The target is a mono/diheme cytochrome c family protein from Pseudoxanthomonas.

Target sequence: MGASGQAADAVPFTAQQSAQGARVYAQHCAACHGQQLEGFSGPVLAGPAFYGREMGVPLHATFQYMAREMPVGRPGSLRREDYAALMALILEKNGYPAGDVALDYDTALHADAPLYFHRP

Starting minibinder sequence: RYRFEDKEEREFTIEELKKLGFSDAQIELVRKRKNAWFMMKLKEDGEDAIFFVHVKLNDDGDTVEVTFRRLVDV

Backbone model:
């Protein structure tokens, strides 16, 4: 089964971080990106319409853009912890396993692991 | 002269989108919503580059207009 998360693509984040990300997301992101990250007026962030591993973009590219340009209207306005939590949510919703080590903002800025939807 | 450029709008058929690597789910999203944004890794001038790709469904329902916007590293 391909949903176990490949060790070479592992990215640290906690379920608590993802839960924090969900609250931030509901307040600042869901109106444009959909309640389940499925896309709306903004890009798809997770799920079957997200890209697969072959088209995977390095996590840092997505994170750097989000941290600089989002939310629309107030770019860069959230706390660093909130951007890390948003990335944790995106990872969880794309099938990455949570663990015991939190995703740090600076780690996310430089993470080369590909970000893609894990097909169940 | 590599910078934020080549926002070239190009017309593709749905079959050509599939050849670029778009999945059936992504195409279904474009058909449902008429347009969508995707982030994709594409080869430009022999090297990989990351693009935001806007896909807009044309009125004929069988072709799309695609705009590529290269993501420039800071």
């Amino acid at each position: 089964m391909g949903a176990s998360g490949q060790a070479a693509d592992a990215v640290p984040f906690t379920a608590q971080q993802s839960a924090q990300g969900a609250r931030v997301y509901a307040q600042h992101c869901a109106a444009c990106h959909g309640q389940q990250l499925e896309g709306f007026s903004g890009p798809v962030l997770a799920g079957p319409a997200f890209y697969g591993r072959e088209m995977g973009v390095p996590l840092h590219a997505t994170f750097q853009y989000m941290a600089r340009e989002m939310p629309v209207g107030r770019p860069g306005s959230l706390r660093r912890e909130d951007y890390a939590a948003l990335m944790a949510l995106i990872l969880e919703k794309n099938g990455y396993p949570a663990g015991d080590v939190a995703l740090d903002y600076d780690t996310a800025l430089h993470a080369d692991a590909p970000l893609y939807f894990h097909r169940p | 002269r590599y910078r934020f450029e080549d926002k070239e709008e190009r017309e593709f058929t749905i079959e050509e989108l599939k050849k670029l690597g778009f999945s059936d789910a992504q195409i279904e999203l474009v058909r449902k919503r008429k347009n969508a944004w995707f982030m994709m890794k594409l080869k430009e001038d022999g090297e990989d580059a990351i693009f935001f790709v806007h896909v807009k469904l044309n009125d004929d329902g069988d072709t799309v207009e695609v705009t590529f916007r290269r993501l420039v590293d800071v």

All structures and binding outcomes described here are computational predictions, and none has been measured.

## Trial 1: p.Ala25Leu

Computationally, the binder carrying p.Ala25Leu binds comparably to the starting design, which remains the current lead. Ala25, in the binder's second helix, rests against target Pro48, and leucine does the same. Elsewhere, binder Phe52 gains contact with target Pro43, while binder Met39 loses target Val57. The larger side chain finds no new partner, which may be why it brings no benefit.

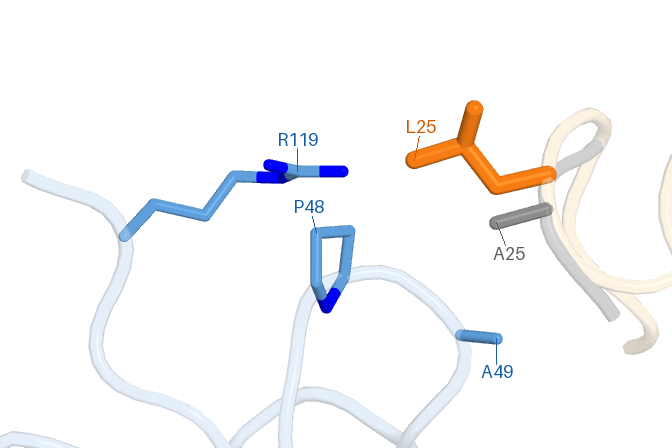
Close-up of p.Ala25Leu, with the old side chain in gray, the new one in orange, and target Pro48, Ala49 and Arg119 in blue. Throughout, dashed lines are the polar contacts of just the one model drawn; the text counts only contacts that most of the models share.

## Trial 2: p.Arg33Lys

For the binder carrying p.Arg33Lys, predicted association with the target is on par with the current lead, and the edit is not kept. Arg33, also in the binder's second helix, forms a hydrogen bond to the backbone of target Gly39. Lysine preserves the positive charge but makes no lasting contact, suggesting that this bond contributes little in the starting design.

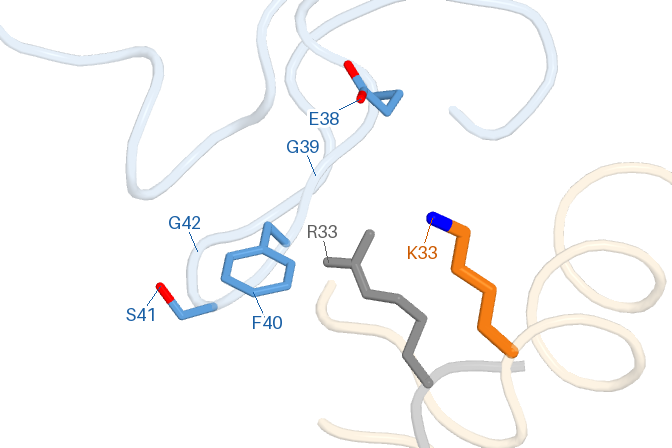
The p.Arg33Lys edit beside target residues Glu38 to Gly42.

## Trial 3: p.Arg33Leu

In this model, p.Arg33Leu appears to leave the binder no better or worse at binding the target. Leucine gives up the hydrogen bond to target Gly39 and lies against target Phe40 instead, while the backbone of binder Met39 gains a hydrogen bond to target Tyr51. The exchange seems to be roughly even, and the current lead stands.

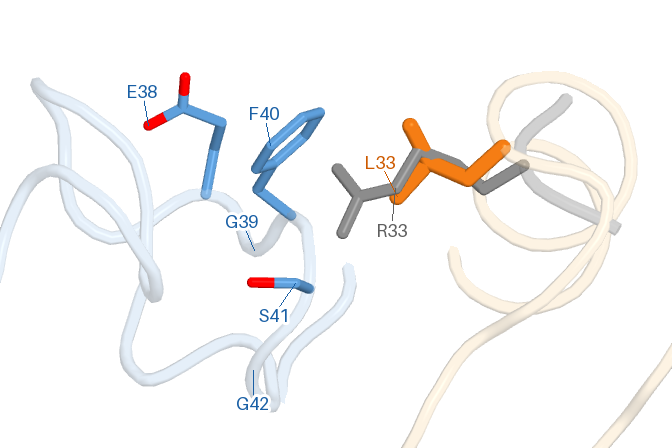
The p.Arg33Leu edit with target Gly39, Phe40 and their neighbours.

## Trial 4: p.Arg33Thr

With p.Arg33Thr, affinity for the target is expected to stay about the same, so arginine is retained. The short, polar threonine has no stable partner on the target, and the bond to target Gly39 disappears, although binder Phe52 picks up target Pro43. In the starting design, position 33 thus tolerates charged, hydrophobic and small polar replacements.

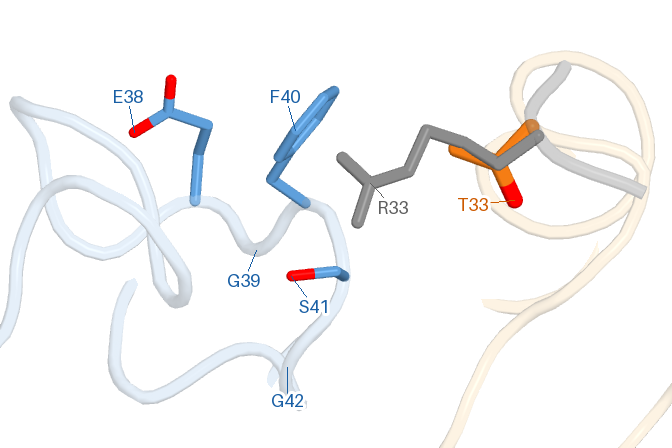
The p.Arg33Thr edit alongside target residues Glu38 to Gly42.

## Trial 5: p.Trp37Tyr

The binder carrying p.Trp37Tyr is computed to bind more favorably than the starting design and becomes the current lead. Trp37, in the binder's second strand, lies against target Pro43. Tyrosine keeps that contact and adds target Phe40 and Ser41, while its backbone hydrogen-bonds to the backbone of target Val44.

The surroundings change too. Binder Met39 and Phe52 both gain target Pro43, losing target Val57 and Tyr65 respectively, and binder Lys41 now meets target Val57. A plausible reading is that the smaller aromatic ring lets the strand settle against the target loop closely enough for the main chains to pair.

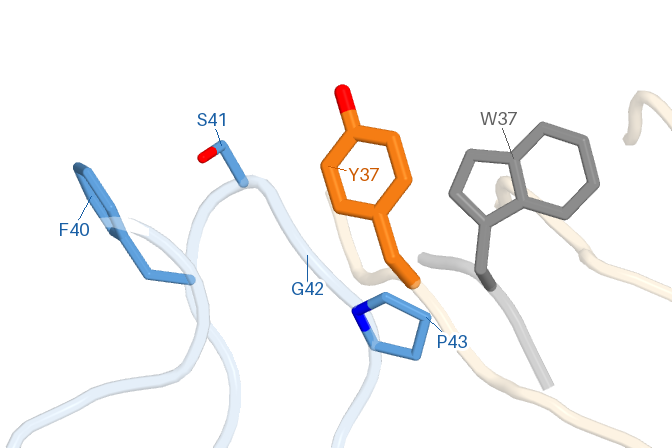
The p.Trp37Tyr edit with target Phe40, Ser41, Gly42 and Pro43.

## Trial 6: p.Ala25Leu

When p.Ala25Leu is made in the Tyr37 design, modelled association is disfavored relative to the current lead, and the edit is dropped. Leucine again touches target Pro48 just as alanine does, so the contacts do not explain the decline. Since the same edit is neutral in trial 1, the rearranged interface may have less room for bulk here.

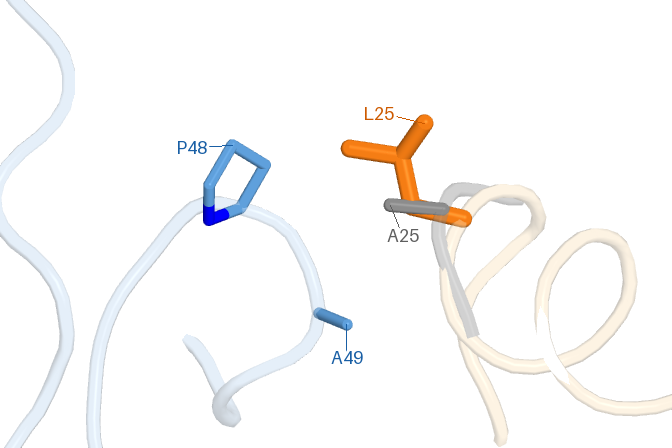
The p.Ala25Leu edit next to target Pro48 and Ala49.

## Trial 7: p.Arg33Ala

In this model, p.Arg33Ala appears to leave the binder worse at binding the target, and it is not carried forward. In the current lead, binder Arg33 hydrogen-bonds to the backbone of target Glu38 as well as Gly39, whereas alanine makes no persistent contact.

Binder Met39, Lys41 and Ile50 also lose target Pro43, Val57 and Ala61, respectively. New contacts from binder Tyr2, Phe4 and Met40 to target Gln64, Tyr65 and Tyr51 evidently do not compensate. Arginine, dispensable at the start, seems to help position the binder once Tyr37 is present.

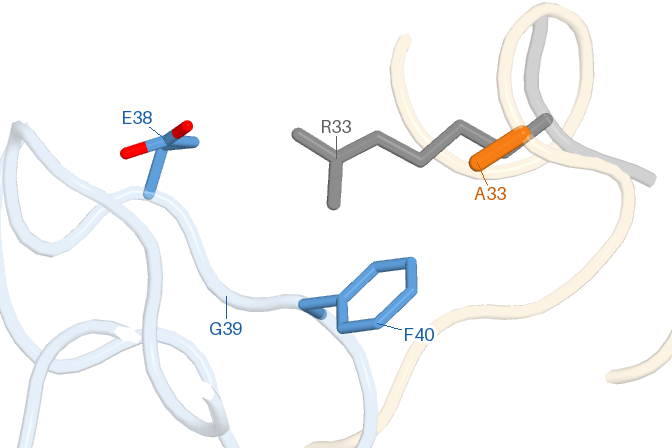
The p.Arg33Ala edit with target Glu38, Gly39 and Phe40.

## Trial 8: p.Met39Gln

With p.Met39Gln, affinity is predicted to decrease, and the current lead is unchanged. Met39, in the binder's second strand, sits against target Pro43. Glutamine preserves this contact and both touches and hydrogen-bonds to target Tyr51, but binder Ile50 loses target Ala61 and binder Val72 loses target Tyr65. The new hydrogen bond may not repay the lost packing and the cost of removing an amide from water.

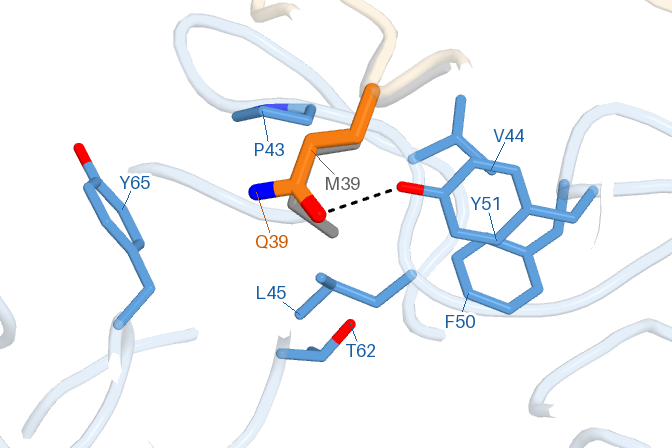
The p.Met39Gln edit among target residues including Pro43, Tyr51 and Tyr65.

## Trial 9: p.Lys41Leu

Computationally, the binder carrying p.Lys41Leu binds far more favorably than the current lead and takes its place. Lys41, further along the binder's second strand, lies against target Met55 and Val57 and hydrogen-bonds to the backbone of target Gly56. Leucine keeps the nonpolar contacts without that bond. Binder Met39 also gains target Tyr51, while binder Val74 loses target Val57.

Methionine and valine offer a hydrophobic surface, which leucine can probably cover without the penalty of partly burying a charge. Tyr37 and Leu41 are now both carried forward.

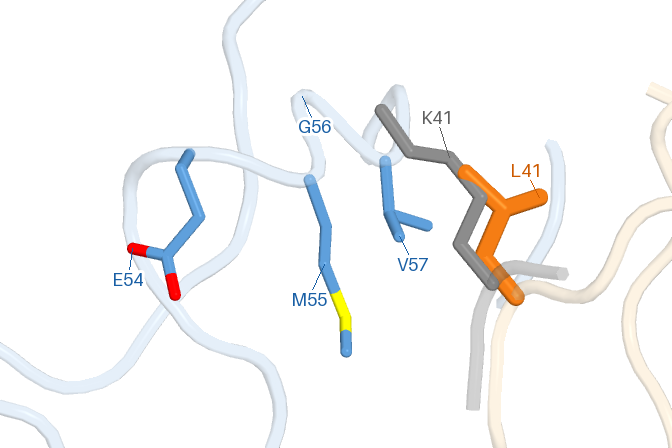
The p.Lys41Leu edit with target Glu54, Met55, Gly56 and Val57.

## Trial 10: p.Ile50Lys

For the binder carrying p.Ile50Lys, predicted association is strongly disfavored relative to the current lead, and the edit is discarded. Ile50, in the binder's third strand, contacts Ala61 in a target helix. The variant cannot be placed reliably on the target, so its contacts are unknown. A long, charged side chain may be hard to accommodate at this largely nonpolar site.

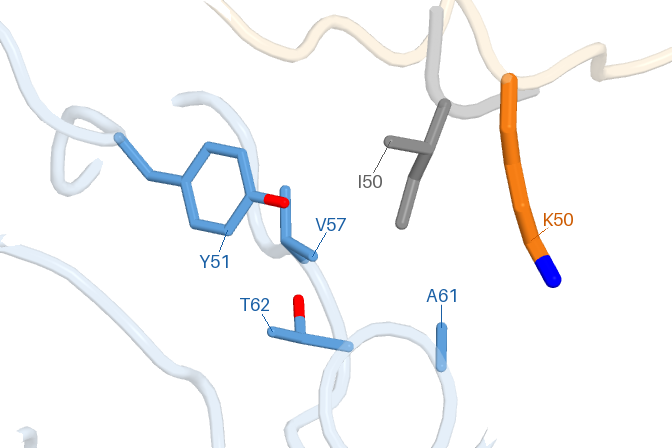
The p.Ile50Lys variant laid onto the earlier design's pose, with target Tyr51, Val57, Ala61 and Thr62.

## Trial 11: p.Ile50Asp

In this model, p.Ile50Asp appears to leave the binder much worse at binding, so isoleucine stays. Aspartate touches target Val57 in place of Ala61. Binder Tyr2 and Phe4 gain target Gln64 and Tyr65, and binder Val74 loses target Pro58. Because charges of either sign fare badly at position 50, the likely requirement is a hydrophobic side chain.

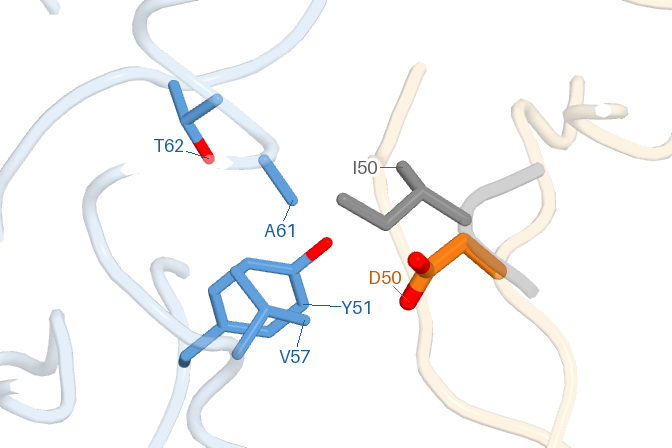
The p.Ile50Asp edit with target Tyr51, Val57, Ala61 and Thr62.

## Trial 12: p.Met39Val

With p.Met39Val, affinity is expected to fall sharply, and the edit is not kept. Valine touches target Pro43 and Tyr51, as methionine does in the current lead, so the contact partners alone do not account for the loss. Short and branched, valine may fill the space less completely. Taken with the glutamine result, this suggests that both length and nonpolar character matter here.

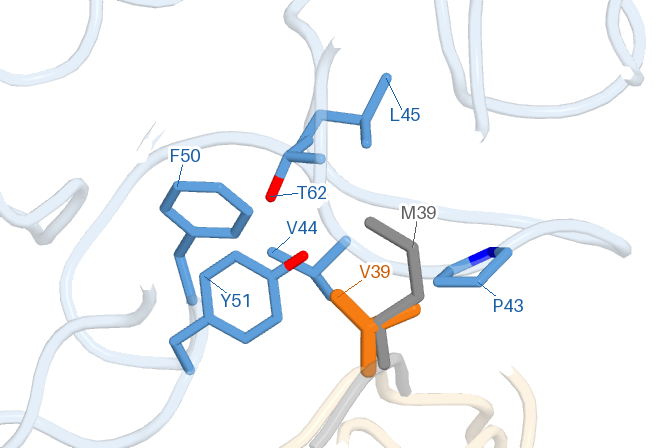
The p.Met39Val edit among target residues including Pro43, Phe50 and Tyr51.

## Trial 13: p.Val72Ile

The binder carrying p.Val72Ile is computed to bind more favorably than the current lead. Val72, in the binder's fourth strand, only grazes target Ala61, whereas isoleucine lies against target Gln64 and Tyr65. The extra carbon probably supplies the reach needed to meet this helix, while preserving the branching that suits a strand. Ile72 joins Tyr37 and Leu41 in the current lead.

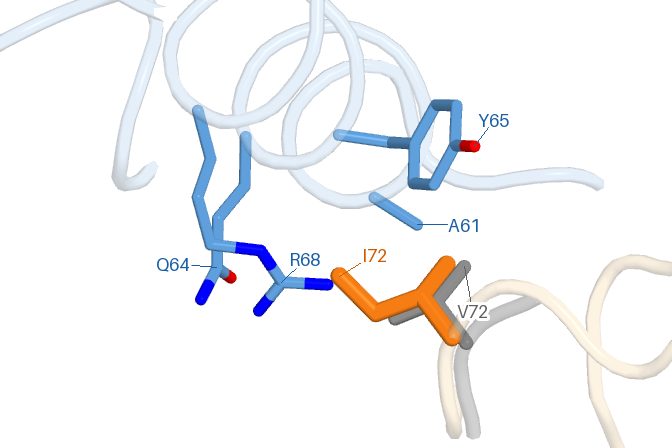
The p.Val72Ile edit with target Ala61, Gln64, Tyr65 and Arg68.

## Trial 14: p.Leu71Phe

For the binder carrying p.Leu71Phe, modelled association is heavily disfavored relative to the current lead, which is retained. At this fourth-strand position, both leucine and phenylalanine contact target Tyr65, but the edit costs neighbouring binder Ile72 its contact with target Gln64. Although aromatic rings often pair well, the larger, more rigid side chain may disturb the fit of the strand against the target helix.

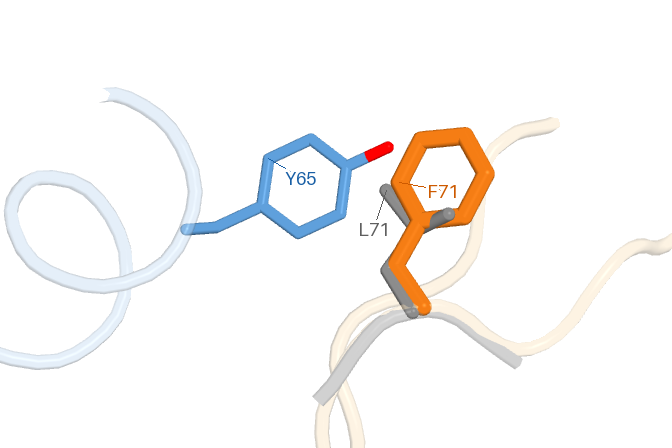
The p.Leu71Phe edit beside target Tyr65.

## Trial 15: p.Ser23Asn

In this model, p.Ser23Asn appears to make binding neither better nor worse, and it is not adopted. Ser23, in a binder loop, only brushes target Pro48, while asparagine forms a hydrogen bond to that residue's backbone. Such a bond may simply replace one made with water, leaving little net gain.

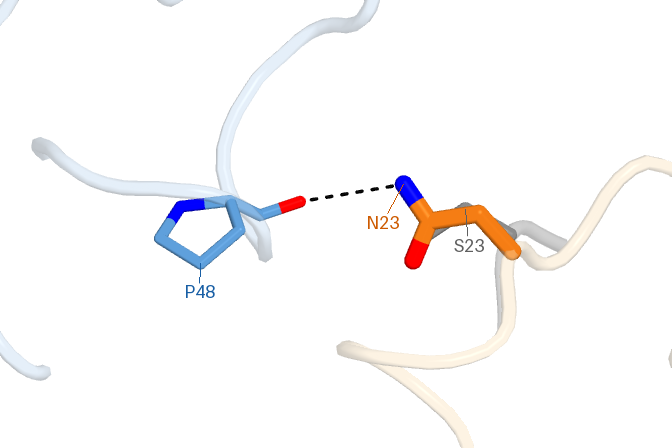
The p.Ser23Asn edit beside target Pro48.

## Trial 16: p.Tyr37Pro

With p.Tyr37Pro, affinity is predicted to decrease, so tyrosine remains. Proline keeps the contacts with target Ser41 and Pro43 and the main-chain bond with target Val44, but exchanges target Phe40 for Gly42. Binder Ala25 and Ala36 gain target Ala49 and Gly39, while binder Arg33 loses its hydrogen bonds to target Glu38 and Gly39. Backbone pairing alone therefore seems insufficient to preserve the advantage, which may also depend on the ring's packing and the placement of Arg33.

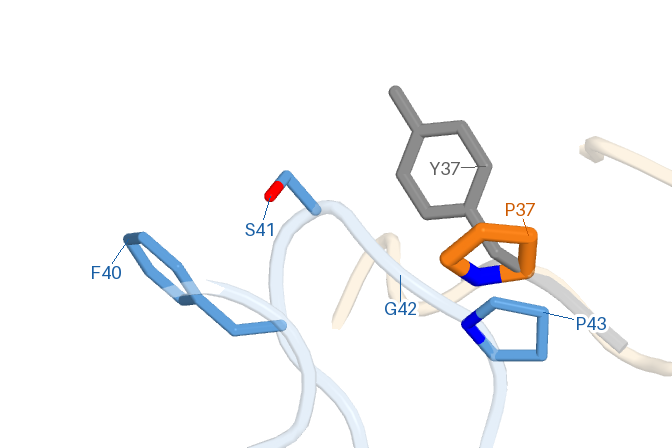
The p.Tyr37Pro edit with target Phe40, Ser41, Gly42 and Pro43.

## Trial 17: p.Arg33Ile

Computationally, the binder carrying p.Arg33Ile binds far less favorably than the current lead and is set aside. The isoleucine side chain cannot hydrogen-bond to the backbone of target Glu38 and Gly39, and it only skims target Gly39 and Phe40.

Binder Met39 loses target Tyr51, binder Ile72 loses target Gln64, and binder Ile50 shifts from target Ala61 to Val57, although binder Leu29 gains target Ala49. As in trial 7, these widespread changes suggest that arginine helps hold the Tyr37 designs in position.

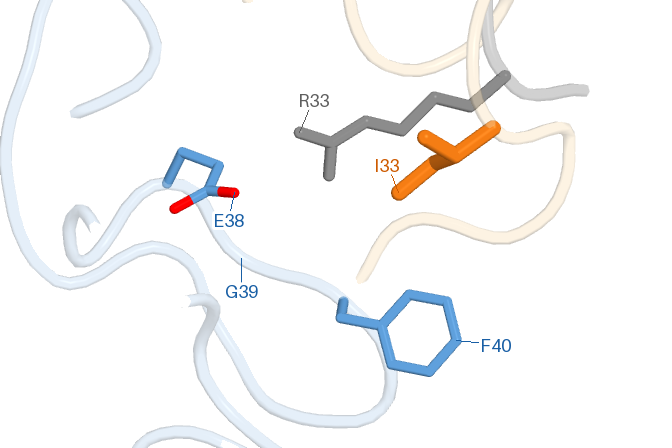
The p.Arg33Ile edit with target Glu38, Gly39 and Phe40.

## Trial 18: p.Ala25Met

For the binder carrying p.Ala25Met, predicted association is strongly disfavored relative to the current lead, and alanine is kept. Methionine still rests on target Pro48, but binder Ile50 moves from target Ala61 to Val57, and binder Ile72 trades target Gln64 for Ala61. Extra bulk at position 25 may displace a closely fitted binder, consistent with leucine being tolerated at the start but unfavorable after Tyr37 is introduced.

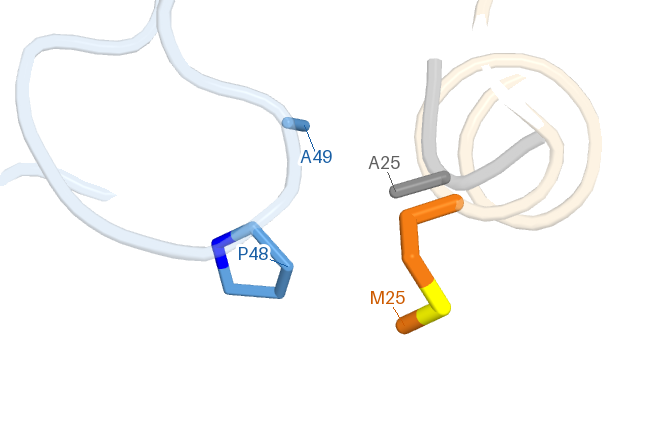
The p.Ala25Met edit next to target Pro48 and Ala49.

## The resulting design

The best design overall carries p.Trp37Tyr + p.Lys41Leu + p.Val72Ile. It is predicted to bind far better than the starting design, and its interface is modelled with confidence.

Final sequence: RYRFEDKEEREFTIEELKKLGFSDAQIELVRKRKNAYFMMLLKEDGEDAIFFVHVKLNDDGDTVEVTFRRLIDV

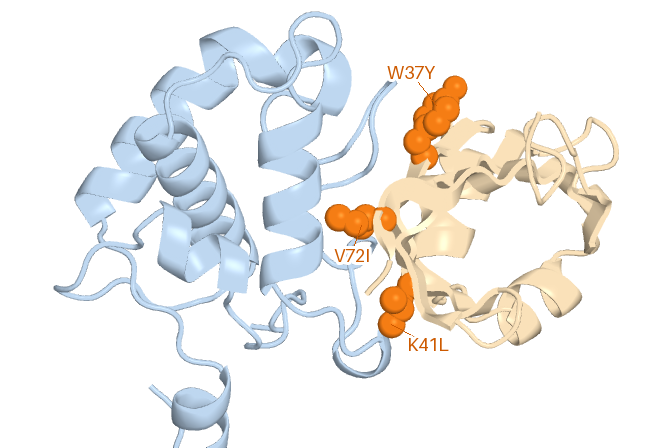
The whole final complex, with the target in pale blue, the binder in pale orange, and the side chains that differ from the start as orange spheres.

## What the target wants from a binder

The predictions favor a largely hydrophobic sheet face with closely matched side-chain sizes. On the binder's second strand, they favor tyrosine at position 37, covering target Phe40, Ser41 and Pro43 and pairing with the backbone of target Val44. Position 39 is best served by the long, nonpolar methionine against target Pro43 and Tyr51, and position 41 by leucine against target Met55 and Val57. Along the target helix, aliphatic residues are preferred: binder Ile50 on target Ala61, binder Leu71 on target Tyr65, and binder Ile72 on target Gln64 and Tyr65.

Once Tyr37 is present, the predictions also favor a small residue at binder position 25, facing target Pro48, and arginine at position 33 to bond with the backbone of target Glu38 and Gly39. Binder Gln26, Phe38, Phe52 and Val74 contact target Ala49, Val44, Pro43 and Pro58, respectively, but their preferences are untested.

On the binder, the predictions argue against charge at 50, lysine at 41, glutamine or valine at 39, tryptophan or proline at 37, phenylalanine at 71, and, in Tyr37 designs, bulk at 25 or alanine or isoleucine at 33. They give little reward for an added hydrogen bond in itself, and favor nonpolar side chains that fit without disturbing the contacts around them.